Student: The target is a ChsH2 C-terminal OB-fold domain-containing protein from Eubacteriales: MTKVLKVELPFDLRTSYDNNIFFETAHNEKKFILPYCNSCNQYYWPAGFICQHCGSKDVEWREASGRGKLYSFVEGRFAFHPAIKEYLPIAICTVDLDEGPRVFGRLVNYDDIEKVPYDVPVNLVWLEDEAKGITITGWELEANTEDK

The starting minibinder is: DELFDRFFYVKLRPDDPFFDLAREAERLAKKYEEEGERELAERVLERFMIKLIAAAVFGAFDIEEAERILQ

Predicted complex (target, then binder):
Amino acid sequence: MTKVLKVELPFDLRTSYDNNIFFETAHNEKKFILPYCNSCNQYYWPAGFICQHCGSKDVEWREASGRGKLYSFVEGRFAFHPAIKEYLPIAICTVDLDEGPRVFGRLVNYDDIEKVPYDVPVNLVWLEDEAKGITITGWELEANTEDK
Amino acid sequence: DELFDRFFYVKLRPDDPFFDLAREAERLAKKYEEEGERELAERVLERFMIKLIAAAVFGAFDIEEAERILQ
Repeated sequence: MTKVLKVELPFDLRTSYDNNIFFETAHNEKKFILPYCNSCNQYYWPAGFICQHCGSKDVEWREASGRGKLYSFVEGRFAFHPAIKEYLPIAICTVDLDEGPRVFGRLVNYDDIEKVPYDVPVNLVWLEDEAKGITITGWELEANTEDK
Repeated sequence: DELFDRFFYVKLRPDDPFFDLAREAERLAKKYEEEGERELAERVLERFMIKLIAAAVFGAFDIEEAERILQ
């Protein structure tokens, strides 16, 4: 079961034709879905009605694992707007998903960004703002989930 | 000591979409700071932060679109 953290986000979410199902499914079902091409048998990202690898229209949304490896990250420490100040620091990461695609998200539940290594396992954490009715992806280090 | 380093801690690898953007933001901020244009330097770093936040929301989906949304 994917962890859900209740948060307050300093922004509203504006979706597109291509990604609205992703965010609706994330919020309403807490289910991580990715586009999948039936012609070349691989997941892809970003979302679209045509496979970016082979151009096929034979694509669908499929549930994905919510697991991957941490590729890169940046921690922002600057409040350019008063509404952001209470959310600092904000870490943004790049994750190589087990399914293949590389995605961005918010890195959460780390202690010291300078000690965070590359290429370690990460797991999806849903970041839900109930008041705004939005849910976005967060990623936490598997080592920090401490269940042993 | 650089203004960029006070705003960000960066561990980006060369084939990350943000690698060149971070380096350009760092270069421009340093240039403007050396010219005495602190406000311009901060605006450069602010725009980079906006792009990062937008990427986290949309999964690095469309940086230009995300920038418009967060304005």

Where do they meet?

Tutor: A binder strand pairs with the target strand around F73 and E75, while the binder's third helix lies against target F80, I92 and F104. All structures and outcomes here are computed, and none is confirmed by experiment.

Student: The first round is F8L+L12F+E65Q. Binder F8 and L12 touch target V74, F8 also meets target G76, and E65 grazes target R14.

Tutor: It comes out far behind in the prediction, with no reliable placement of the binder. Reshaping both contacts with target V74 may spoil the fit.

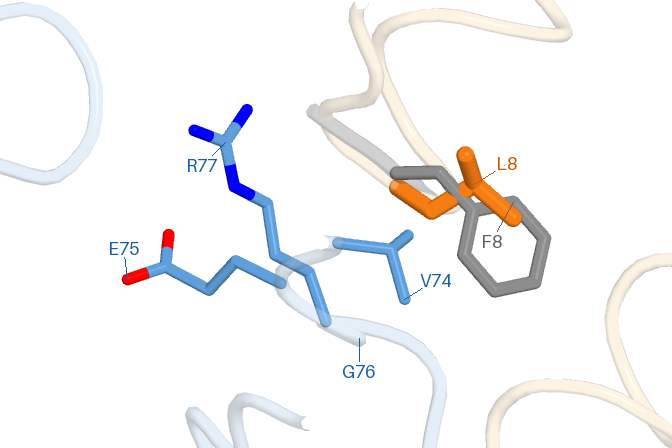
F8L beside target V74, E75, G76 and R77, with the old side chain gray, the new orange and target residues blue. Dashes in these pictures mark polar contacts in a single prediction; only those that persist from model to model count as bonds in the text.

Student: What about F7Y+I50R? F7 makes a backbone hydrogen bond with target R77 and touches F78; I50 rests on target F80.

Tutor: The pair is expected to enhance affinity and becomes the best design so far. Y7 keeps those contacts and adds packing against target R77, while R50 still meets target F80. Both may offer packing surface with a water-friendly tip, though neither is isolated.

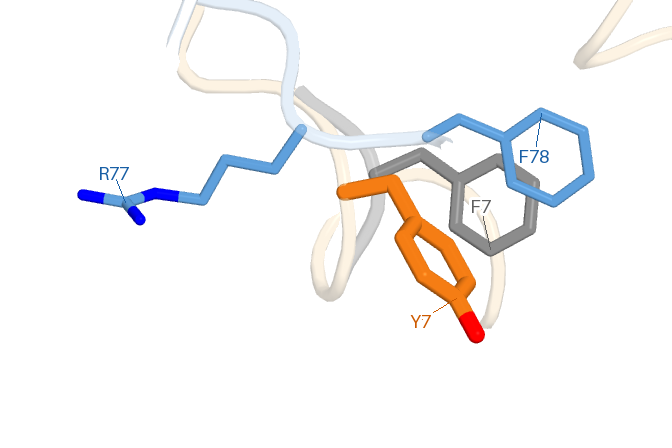
F7Y beside target R77 and F78.

Student: And R13S+L45V? R13 hydrogen-bonds to target Y71 and S72, lies against Y118 and forms a salt bridge with D119. L45 touches target F78.

Tutor: A large reduction in affinity is predicted. V45 retains its contact, but S13 reaches only target Y71. Serine probably lacks the length and charge this patch suits.

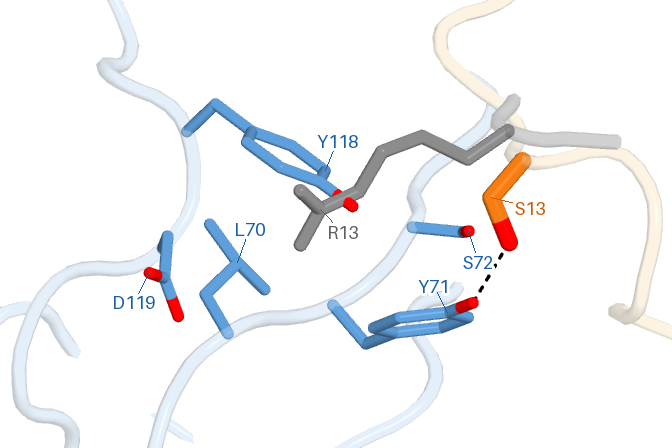
R13S among target Y71, S72, Y118 and D119.

Student: How does F18W+R50E fare? F18 sits against target I92 and F104, R50 against target F80.

Tutor: It falls behind in the prediction. W18 loses target I92, while E50 still touches target F80. Either the bulkier ring or the reversed charge could be responsible.

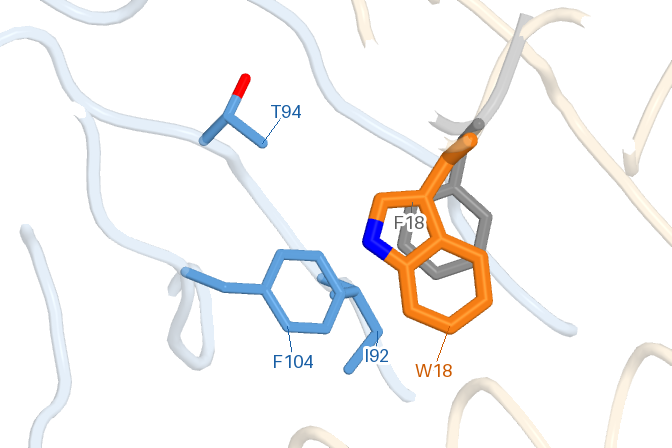
F18W near target I92, T94 and F104.

Student: Next is E46R+I69Q. E46 contacts target F78 and F80, and I69 target F11.

Tutor: Predicted affinity is about unchanged, so neither is kept. R46 touches the same rings, and Q69 hydrogen-bonds to target R14, S16 and N19. Such bonds may only repay the cost of displacing water.

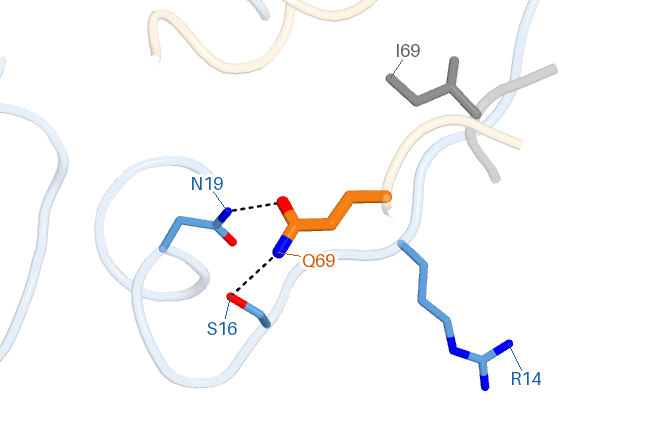
I69Q near target R14, S16 and N19, with the old binder laid onto the new pose.

Student: What of R50Y+F58Q+G59Q? R50 meets target F80, F58 meets target L13 and F23, and G59's backbone bonds to target W45.

Tutor: The prediction comes out level, and the best design so far stands. Y50 keeps its contact, and Q58 trades target F23 for R14. Q59 nestles against target F23, W45 and F104, bonding to T137 and the F104 backbone. Gains there might offset removing the binder's F58 ring.

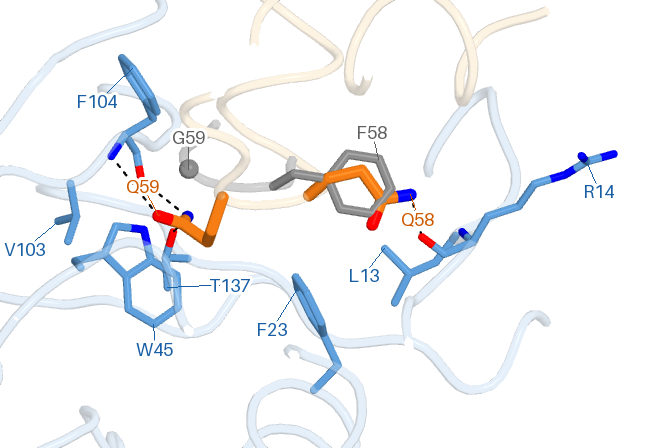
F58Q+G59Q among target L13, R14, F23, W45, F104 and T137.

Student: Then M49F+I69E? M49 lies against target G76, F80 and I90, and I69 against target F11.

Tutor: This comes out ahead in the prediction, and both mutations carry forward. F49 additionally reaches target F78 and L88, suggesting that a ring fills this hydrophobic patch better. E69 has no stable target contact, but its charge could still contribute.

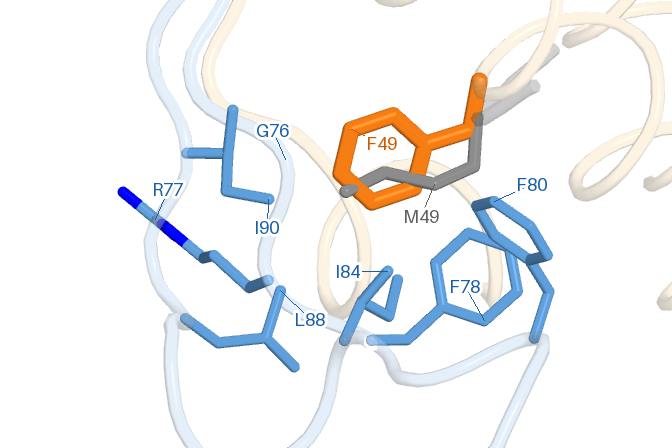
M49F among target G76, F78, F80, L88 and I90.

Student: How about I53F+G59Q? I53 touches target F80, and G59 now just brushes target R14.

Tutor: Expected affinity holds steady, so the pair is dropped. F53 adds target P10, F11 and I90, and Q59 again bonds to target F104 and T137. Binder F49 and F58 lose target L88 and F23 respectively, perhaps cancelling the benefit.

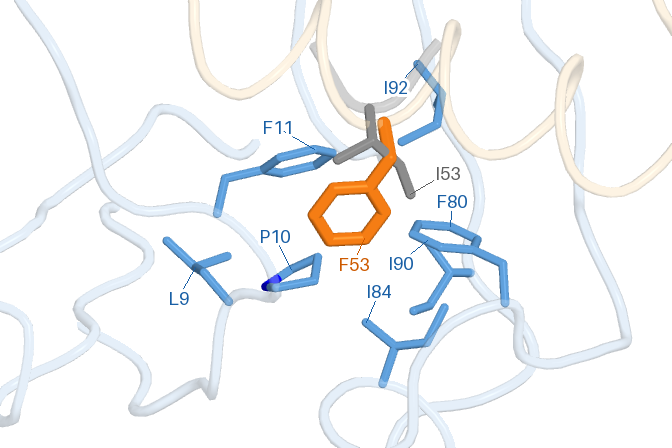
I53F among target P10, F11, F80 and I90.

Student: What happens with R6V+F49Y+E69Q? R6 skims target R77, F49 fills that hydrophobic patch, and E69 lacks a regular partner.

Tutor: They are expected to reduce affinity. Y49 bonds to the target G76 backbone but loses L88 and I90, so its hydroxyl may be awkward there. V6 remains peripheral, and Q69 gains target R14 while giving up a charge, which could also matter.

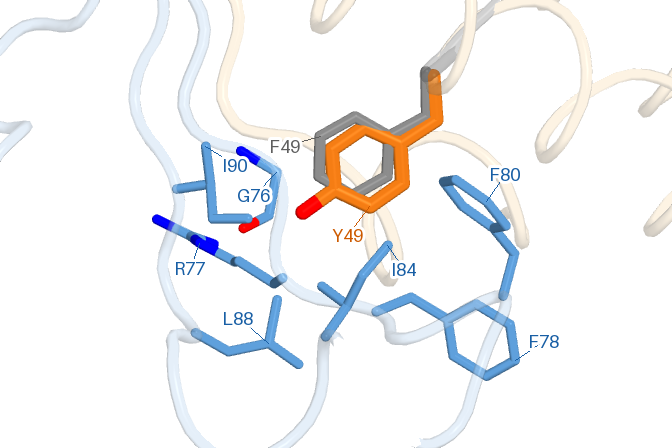
F49Y among target G76, F78, F80, L88 and I90.

Student: And L45I+E46Q+E69N? L45 grazes target F78, E46 touches target F80, and E69 remains unpartnered.

Tutor: The prediction puts this behind. I45 and Q46 lean on target F78, and N69 on target R14, so the contacts don't explain the loss. Removing negative charge is one possibility.

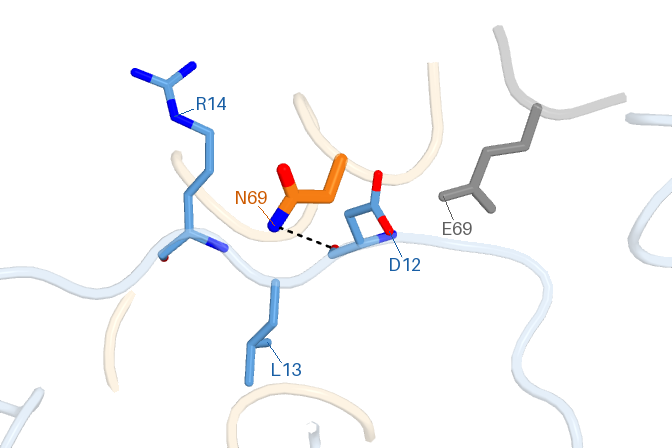
E69N near target D12, L13 and R14, with the old binder laid onto the new pose.

Student: Consider K11T+R50Y+F58Y. K11 pairs with the target F73 backbone and touches Y118, and R50 meets target F80. F58 now contacts target N19, F22, F23 and W45.

Tutor: Affinity is expected to drop sharply. T11 preserves its contacts, but Y50 leaves target F80, and Y58 shifts to target L13 and R14. Binder R13 and D16 also lose contacts with target S72. Since R50Y appeared in a level round, the other mutations are likelier causes.

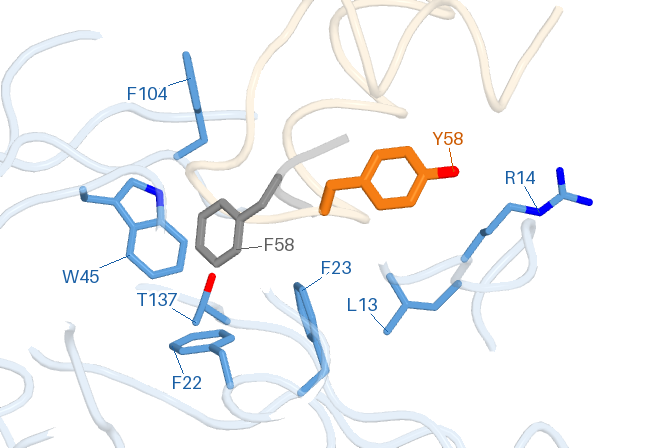
F58Y among target L13, R14, F22, F23 and W45.

Student: What about Y7G+A60L? Y7 bonds to the target R77 backbone and touches F78. A60 bonds to the target R14 backbone and touches T15 and F23.

Tutor: It lands far behind in the prediction. G7 keeps the backbone bond but loses target F78, while L60 loses alanine's contacts and only skims target F104. Lost packing and glycine's flexibility in a helix may both hurt.

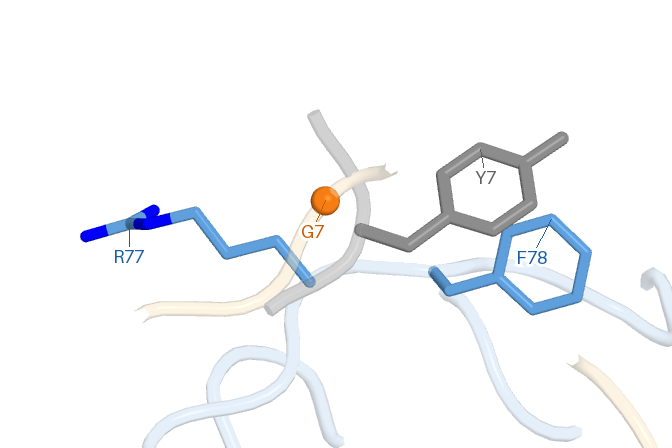
Y7G beside target R77 and F78.

Student: Next comes A54E+G59Q+A60E. A54 has no lasting contact, G59 brushes target R14, and A60 meets target R14, T15 and F23.

Tutor: Together they are expected to enhance affinity, giving a new best design so far. E54 reaches target F11, Q59 bonds to target F104 and T137, and E60 lightly touches target S16, N19 and F104. Earlier combinations with G59Q came out level, so the glutamates may contribute, alone or by supporting it.

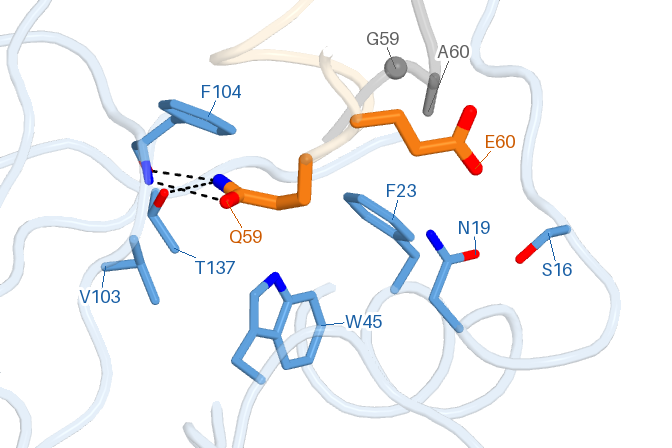
G59Q+A60E near target S16, N19, F23, W45, F104 and T137, with the old binder laid onto the new pose.

Student: And D5E+E46R? D5 hardly reaches target R77, while E46 rests on target F78 and F80.

Tutor: The prediction scarcely moves, and neither is retained. The contacts stay the same, suggesting that binder position 46 packs through its carbon chain and tolerates either charge.

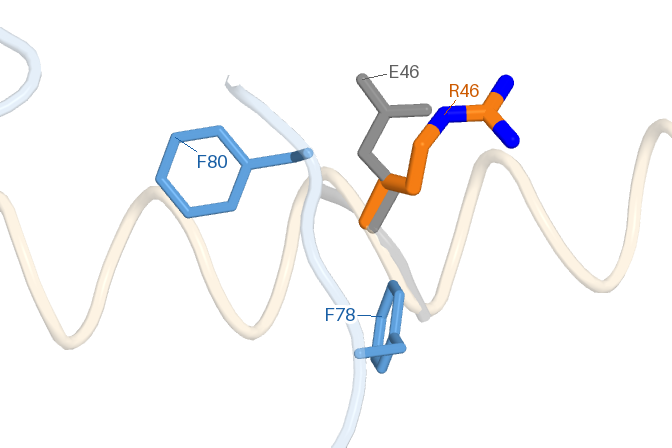
E46R beside target F78 and F80.

Student: How does R13F+E54L do? R13 engages target Y71, S72, Y118 and D119, and E54 touches target F11.

Tutor: It is expected to reduce affinity greatly. F13 still lies against the tyrosines but loses the target D119 salt bridge and Y71 backbone bond; L54 loses target F11. Taken with R13S, this suggests that arginine's polar tip matters, although neither round isolates it.

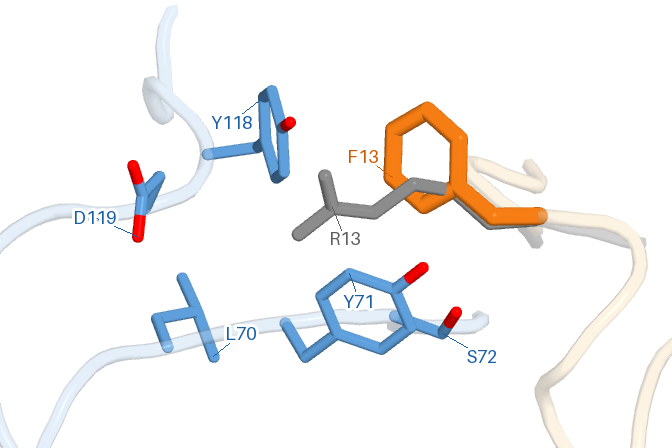
R13F among target Y71, S72, Y118 and D119.

Student: What of F49G+I53Y? F49 contacts target G76, F78, F80 and I90; I53 contacts target F11, F80 and I92.

Tutor: It roughly ties in the prediction and is not kept. G49 surrenders nearly all that packing, while Y53 spreads onto target L9, P10, I84 and I90 and hydrogen-bonds to R106. A ring one helical turn away plausibly compensates for the one removed.

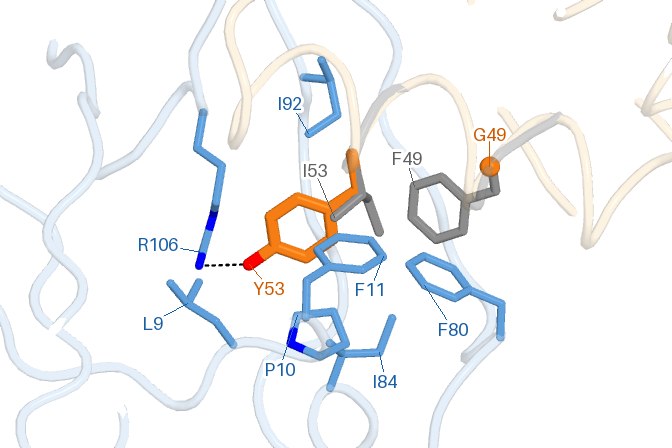
F49G+I53Y among target L9, P10, F11, F80, I84, I92 and R106.

Student: Which design is best overall?

Tutor: The one carrying F7Y+M49F+I50R+A54E+G59Q+A60E+I69E, which comes out far ahead of the start in the prediction: DELFDRYFYVKLRPDDPFFDLAREAERLAKKYEEEGERELAERVLERFFRKLIEAAVFQEFDIEEAERELQ

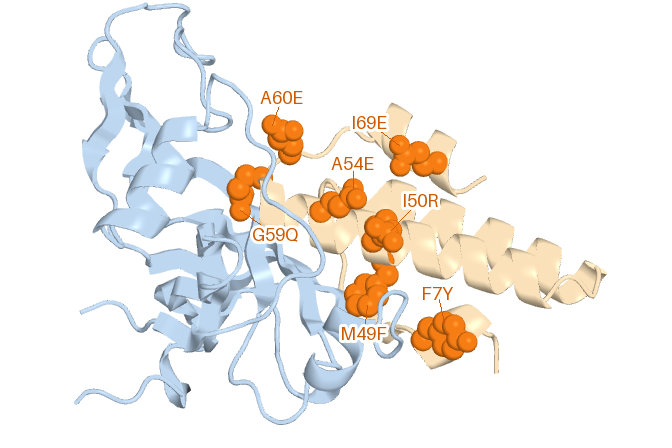
The final complex, with the target pale blue, the binder pale orange and side chains that differ from the start as orange spheres.

Student: So what does this target want from a binder?

Tutor: Mutations came in groups, so individual preferences are inferences. The predictions favor preserving the paired strand, with binder F8 and L12 against target V74, an aromatic residue at 7 against target F78, and arginine at 13 reaching target D119. They favor phenylalanine at binder positions 18 and 49 for the hydrophobic surface, though tyrosine at 53 may substitute for the latter.

Elsewhere on the binder, they favor arginine at 50, keeping F58, and glutamine at 59 accompanied by glutamates at 54, 60 and 69. They disfavor replacing R13, glycine at 7, tryptophan at 18, and tyrosine at 49 or 58. Extra contacts alone do not reliably enhance predicted affinity.